Minibinder design against a phage-related protein from Bacillota

The target was a phage-related protein from Bacillota, possibly a single domain of it. The site was a mostly helical surface combining aromatic and aliphatic side chains with polar and charged ones.

Target sequence: MTDHNDLVNHPSHYKKFNFEAIEVIDEVAPAFEPKLSFSIGNALKYILRAPFKGTTSQDLEKAVWYLKHAIKLLDVK

Starting binder sequence: MKERIRKIVKEVAKEKKPDATPLEVLEELERRLEESGLLNKAIAEYIAAVKSIVKENPDIKDADNFEFNLLILERQIPKAAKKLQ

This is the structural model for those sequences.
Amino acid sequence: MTDHNDLVNHPSHYKKFNFEAIEVIDEVAPAFEPKLSFSIGNALKYILRAPFKGTTSQDLEKAVWYLKHAIKLLDVK
Amino acid sequence: MKERIRKIVKEVAKEKKPDATPLEVLEELERRLEESGLLNKAIAEYIAAVKSIVKENPDIKDADNFEFNLLILERQIPKAAKKLQ
Repeated sequence: MTDHNDLVNHPSHYKKFNFEAIEVIDEVAPAFEPKLSFSIGNALKYILRAPFKGTTSQDLEKAVWYLKHAIKLLDVK
Repeated sequence: MKERIRKIVKEVAKEKKPDATPLEVLEELERRLEESGLLNKAIAEYIAAVKSIVKENPDIKDADNFEFNLLILERQIPKAAKKLQ
């Protein structure tokens, strides 16, 4: 490490995945029907955020909301 | 047609007013896609689902989420267009 202030100023740079969240969303969400894709994308966003934000339970609850929304759309005939 | 759709989404996102609501942005996007002959059934279904979420979930209104969701729209709308092909 070359500078303590870099750690404080850029905490999200530590222990990031080898990919950006948008890359996962871009590959996975479009495989679903158009009416589901946005919900799936947001669920993935919150799952991928959860390890790094210090609010893991809240992020997971948000992911659940989007998954339940997608399931609700599938239950509509 | 993917590139034309992506260009329109980028233009709407870039041109939006700072106080534009997510719903206003979606309606403008839909209008421009329709004017250009690019609003097919798959895109309309995608946009309708996004409008439903915007109305039901205040999480979308946060500024950081709004910008990220615009990026999602830019990536997903062209891919939704291909589902009918």

The 85-residue binder met the site with helix 3, helix 4 and the loop between them. All structures and binding effects came from computer modelling, not from measurement. Each step mutated the best design so far, called the template. Mutations always refer to the binder, and target residues are marked as such.

Step 1 combined N57D and L73M. In the loop, N57 lay against target W65 and hydrogen-bonded to target Y66, while L73 in helix 4 touched target F38. Predicted binding was unchanged, and the template was kept. Both new residues preserved those contacts, and D57 added a salt bridge to target K62, perhaps offset by the loss of the one between binder K79 and target D26.

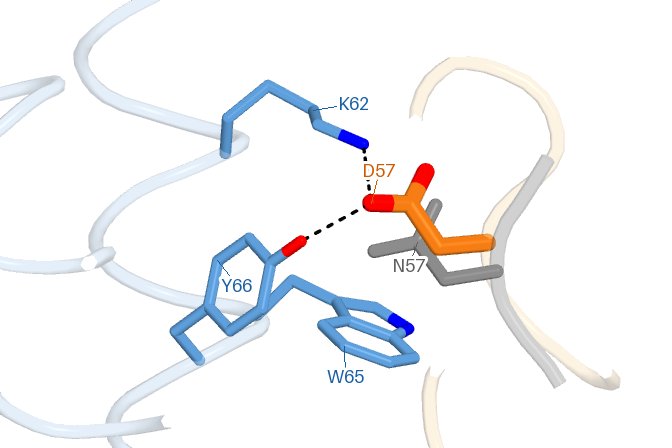
N57D with target K62, W65 and Y66, showing the old side chain in gray, the new one in orange and target residues in blue. Here and below, any dashes link polar atoms that lie close in one sampled model; a bond that most other predictions lack is treated as absent in the text.

Step 2 tried D59Y and F68E. Loop residue D59 had a hydrogen bond to target Y46 and a salt bridge to target K62, and F68 in helix 4 covered target I22, I25 and K45. The modelled interaction got weaker. Y59 rested on target K62 and W65 without either polar link, and E68 paired with target K45 and R49 but left the isoleucines. The new salt bridges apparently could not make up for the combined losses.

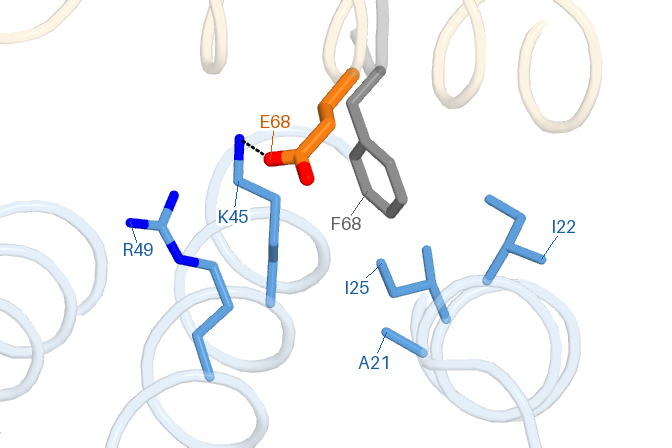
F68E with target I22, I25, K45 and R49.

Step 3 made N65Y and F68M in helix 4, replacing an asparagine hydrogen-bonded to target K45 and Y46 and the ring over target I22 and I25. The variant scored below the template. It could not be placed reliably on the target, so no contacts were available to explain the loss.

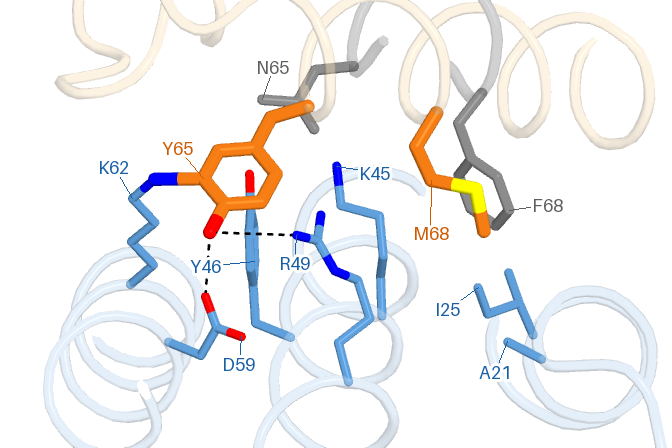
F68M and N65Y with target I25, K45, Y46 and R49.

Step 4 tested L73I alone, where leucine touched target F38. Predicted binding stayed about the same, and the mutation was not carried forward. Isoleucine reached the same ring, suggesting that either shape served in this template, although binder K79 again lost its salt bridge to target D26.

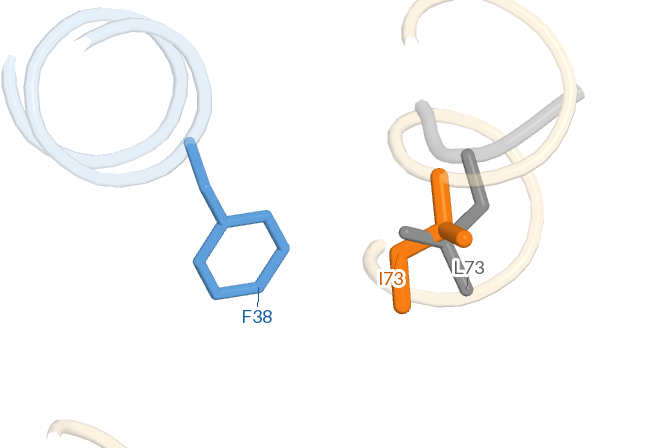
L73I beside target F38.

Step 5 introduced V50R in helix 3, where valine sat against target F38. A large predicted loss followed. The binding geometry was uncertain, but a long, charged side chain probably fitted poorly in this nonpolar contact.

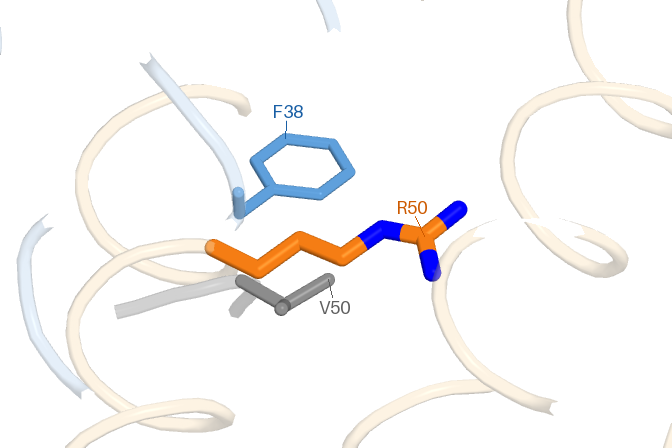
V50R beside target F38.

Step 6 was D59V, at the aspartate linked to target Y46 and K62. Predicted binding was reduced. Valine still touched target K62 but could form neither the hydrogen bond nor the salt bridge, and binder I53 lost contact with target S39. This single mutation suggested that the carboxylate mattered.

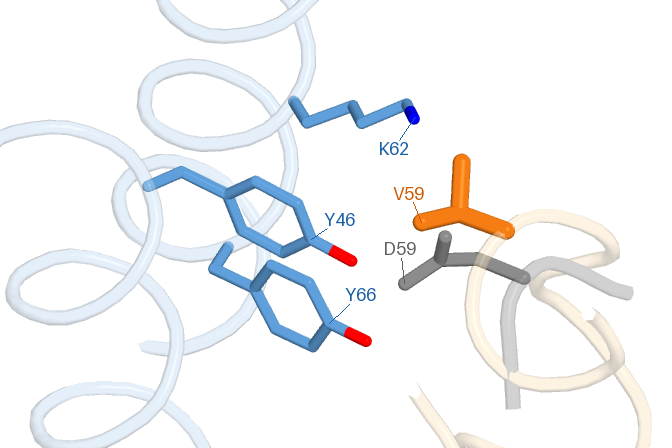
D59V with target Y46, K62 and Y66.

Step 7 paired N69Q with K83E in helix 4. N69 touched target F38 and hydrogen-bonded to target N42, while K83 bonded to the backbone of target P30 and lay against target P34. The pair was predicted to bind worse. Q69 kept the asparagine's contacts, whereas E83 had no lasting contact. Glutamate cannot donate a hydrogen bond to a backbone carbonyl, a plausible cause, though the mutations were not separated.

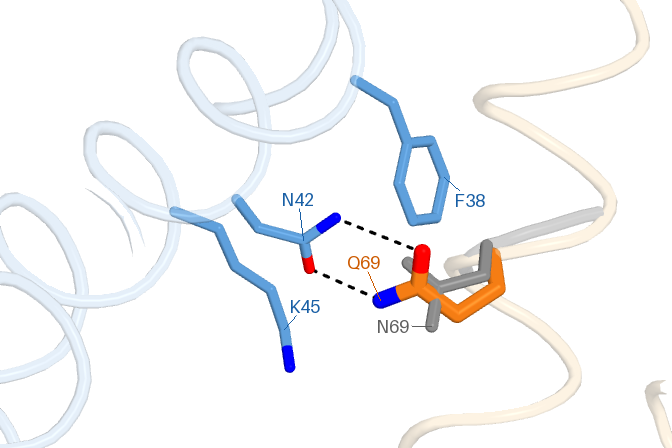
N69Q with target F38, N42 and K45.

Step 8 made I72M in helix 4, where isoleucine contacted target I25 and F38. Predicted binding improved, and this design became the template. Methionine kept both contacts and also reached target G41 and N42, although binder N57 lost its hydrogen bond to target Y66. The longer, flexible chain probably filled space left open by the target's glycine.

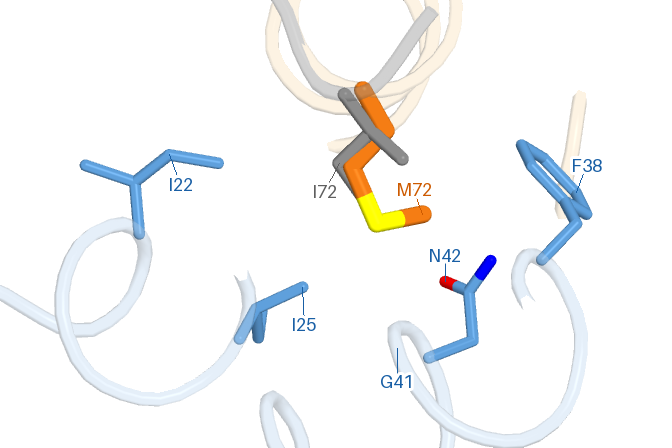
I72M with target I25, F38, G41 and N42.

Step 9 combined N69Y, at the asparagine contacting target F38 and N42, with A80L, at a helix 4 alanine facing target P34. The variant scored above the template, and both mutations were carried forward. Y69 stayed on target F38 without the hydrogen bond, and L80 stayed on target P34, now joined by binder A42. Binder M72 lost target I25 and N42, and L73 came off target F38. Larger side chains may have covered the target's rings better, but neither mutation could be credited alone.

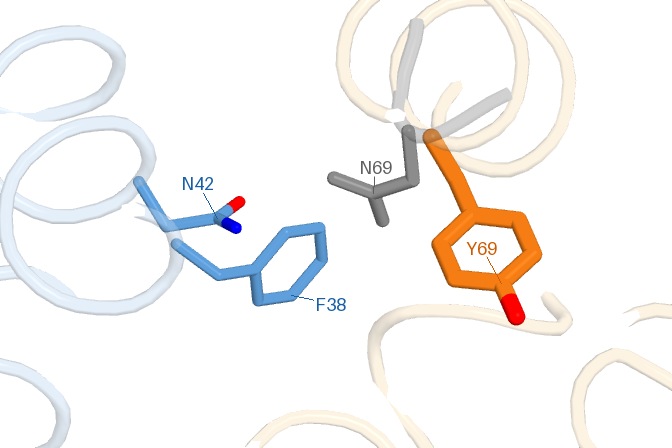
N69Y with target F38 and N42.

Step 10 tried L73I on this template, in which the leucine had no consistent target contact. The result was a predicted loss. I73 only grazed target F38. Binder Q76 gained a hydrogen bond to target D26, but I60 lost target F38 and F68 lost target I22. The β-branched side chain, tolerated in step 4, may have disturbed the packing once Y69 and M72 were nearby.

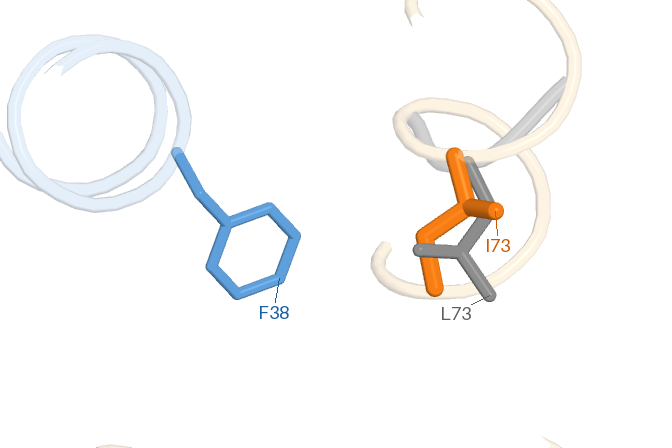
L73I with target F38.

Step 11 made V50A and Q76N. V50 touched target F38, and Q76 in helix 4 lay against target S37 and hydrogen-bonded to its backbone. Predicted binding was greatly reduced. A50 still contacted target F38, but N76 left the serine and only brushed target I25, A29 and P30. Binder D59 also lost a hydrogen bond to target Y66. Both mutations shortened side chains, so lost reach or thinner packing could have been responsible.

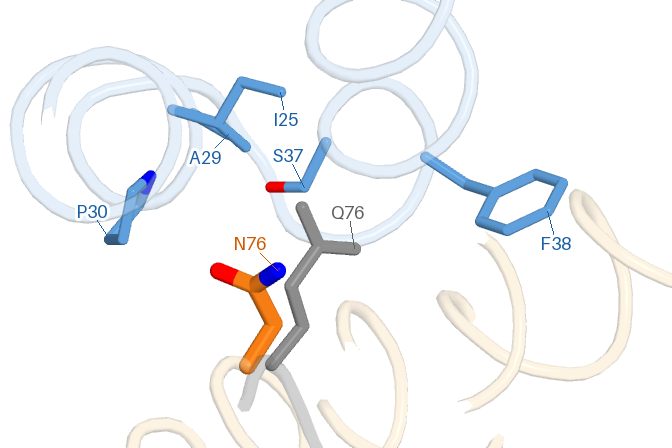
Q76N with target I25, A29, P30 and S37.

Step 12 brought together Y46F and N65D. Binder Y46 in helix 3 touched target P34, S37 and F38, and N65 hydrogen-bonded to target K45 and Y46. The modelled interaction weakened. F46 lost the serine contact. D65 kept the bond to target Y46 and formed salt bridges with target K45, R49 and K62, while binder D59 lost its polar links to target Y46, K62 and Y66. The neighbouring carboxylates may have competed for the same partners.

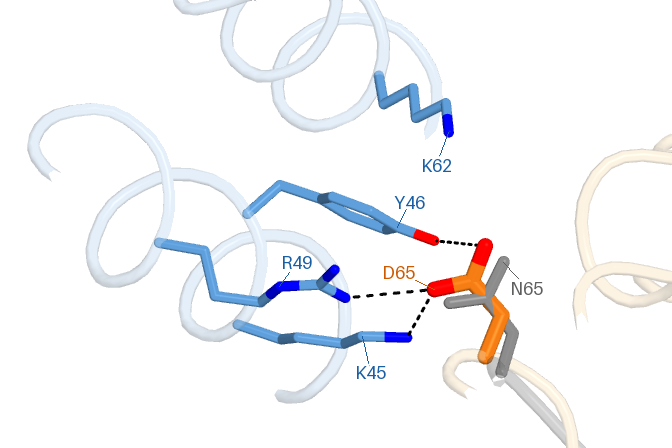
N65D with target K45, Y46, R49 and K62.

Step 13 introduced M72I and L80Q, where methionine met target F38 and G41 and leucine met target P34. This design scored far below the template. No dependable bound arrangement emerged. Reversing step 8 probably contributed, and a polar amide may have been a poor partner for the proline.

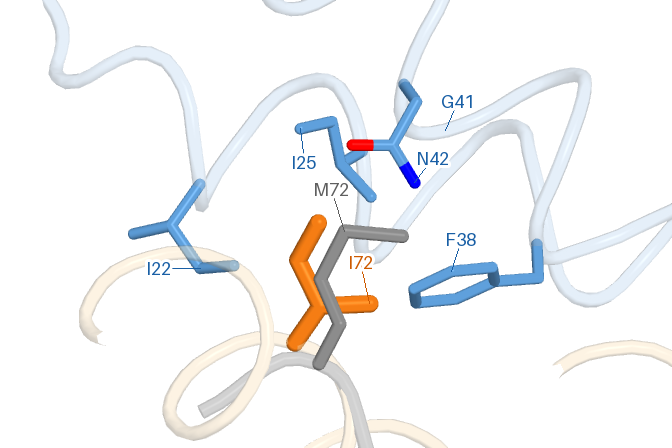
M72I with target I25, F38, G41 and N42.

Step 14 paired A42G in helix 3 with I60F in the loop. A42 touched target P34, and I60 touched target F38. The modelled interaction got stronger, and both mutations entered the template. G42 made only faint contact with the proline, while F60 spanned target F38 and Y66. Binder D59 shifted its packing from target K62 to target Y46. The added aromatic contact was a plausible source of the gain, but I60F was never tested alone.

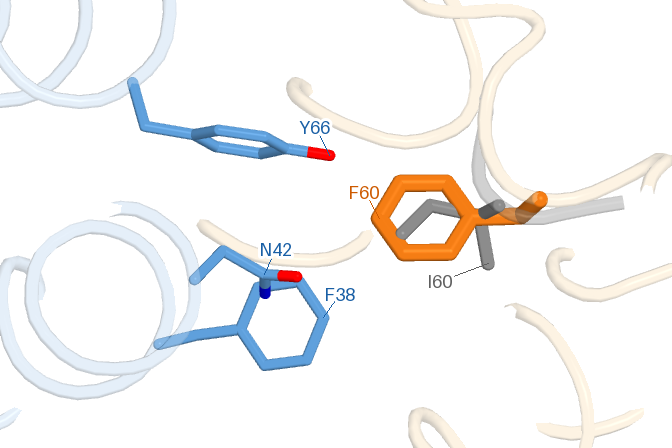
I60F with target F38, N42 and Y66.

Step 15 combined L73I and Q76N. L73 had no stable target contact, and Q76 held the backbone of target S37. The variant was predicted to bind much worse. I73 skimmed target F38, and N76 hydrogen-bonded to target S37 but no longer to its backbone. Binder K79 also lost its salt bridge to target D26. As in step 11, asparagine may have been too short, though a second mutation was present both times.

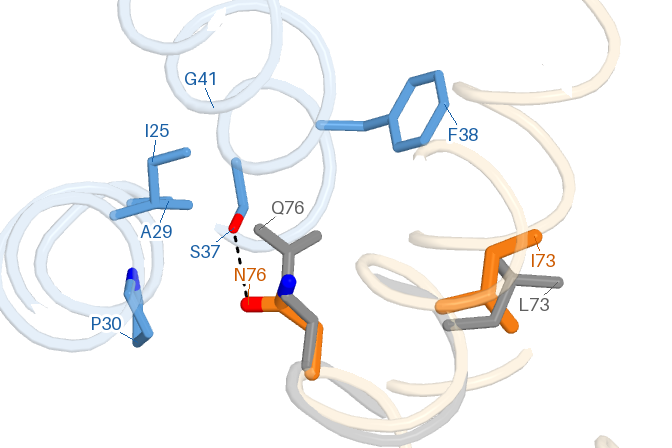
Q76N and L73I with target S37, F38 and G41.

Step 16 tried N57D and Y69A, at residues resting on target W65 and F38, respectively. Predicted binding was reduced. Both contacts persisted, D57 bonded to target Y66, and binder D64 gained salt bridges to target K45 and R49. In helix 3, however, binder Y46, S52 and I53 lost contacts with target P34, H69 and S39, respectively. Removing the tyrosine's bulk or adding charge may have shifted how the binder sat.

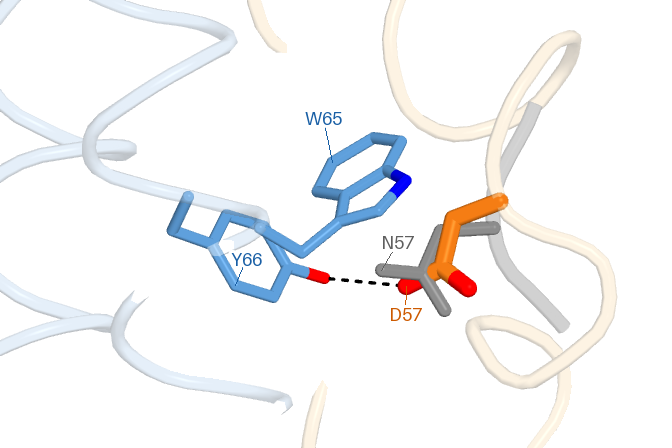
N57D with target W65 and Y66.

Step 17 made L73I and K82E, at helix 4 positions that did not regularly touch the target. The design scored below the template. E82 remained out of contact, while I73 settled on target F38. Binder Y69 and M72 gained contacts, but F60 lost target Y66 and Q76 lost its backbone bond to target S37. Isoleucine again seemed to rearrange its neighbours, though the charge reversal could also have mattered.

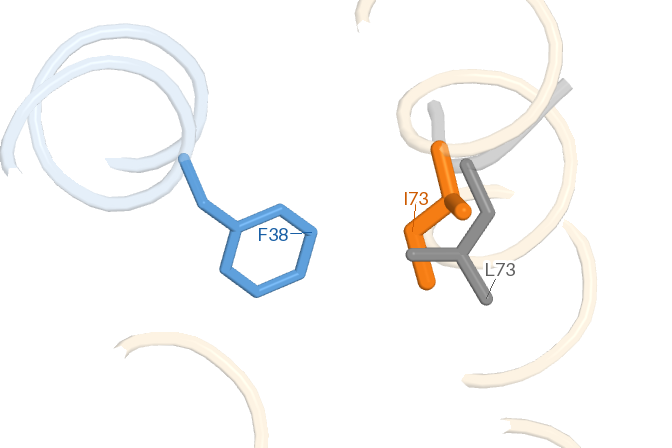
L73I next to target F38.

Step 18 tested N57D alone, where asparagine lay against target W65. It produced a predicted loss. D57 traded that contact for a hydrogen bond to target Y66, binder E56 lost its salt bridge to target K72, and binder D59 let go of target Y46. Another negative charge between these acidic residues may have unsettled the loop. This could also account for step 16, while the neutral result of step 1 came with a different template and a partner mutation.

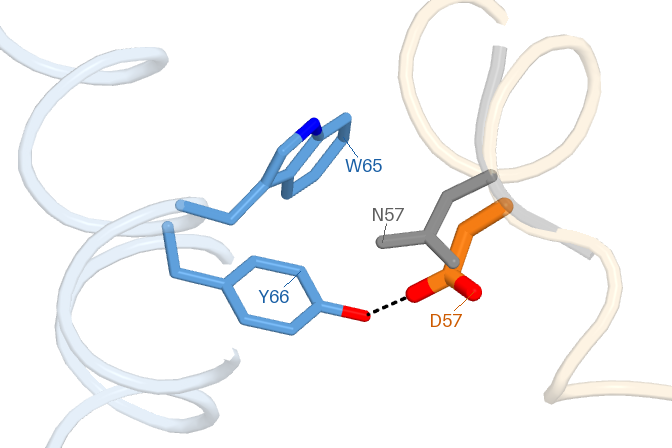
N57D beside target W65 and Y66.

The best design was the template from step 14, carrying A42G, I60F, N69Y, I72M and A80L. It was predicted to bind far better than the starting design, and its interface was modelled with confidence.

Final binder sequence: MKERIRKIVKEVAKEKKPDATPLEVLEELERRLEESGLLNKGIAEYIAAVKSIVKENPDFKDADNFEFYLLMLERQIPKLAKKLQ

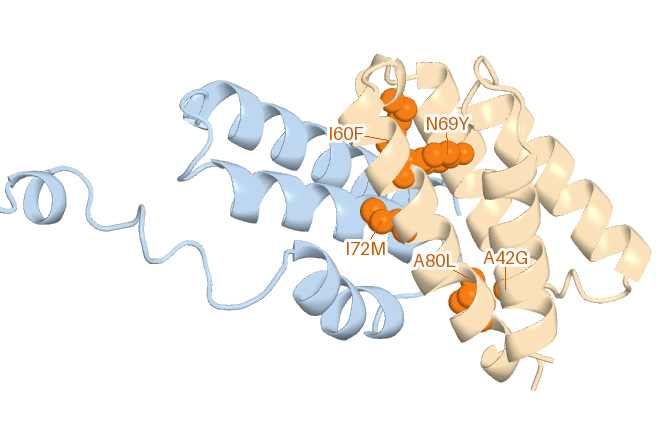
The final complex, with the target in pale blue, the binder in pale orange and side chains that differ from the start as orange spheres.

Overall, the predictions favored a largely nonpolar enclosure around target F38, built from binder Y46, V50, I53, F60, Y69 and M72. Methionine at 72, reaching target G41, was the only gain isolated by a single mutation. Aromatics at 60 and 69 and leucine at 80, over target P34, were favored as members of pairs. Around this core, the preferred designs kept F68 over target I22 and I25, an aspartate at 59 for target Y46 and K62, a neutral amide at 65 for target K45 and Y46, and glutamine at 76 and lysine at 83 to reach the target backbone.

The predictions disfavored arginine at 50, loss of the carboxylate at 59 and, in the later templates, isoleucine at 73 or aspartate at 57. Paired mutations also cautioned against shortening Q76 or placing acidic residues at 65, 68 or 83. New salt bridges brought no predicted gain when existing packing or polar links were lost along the way.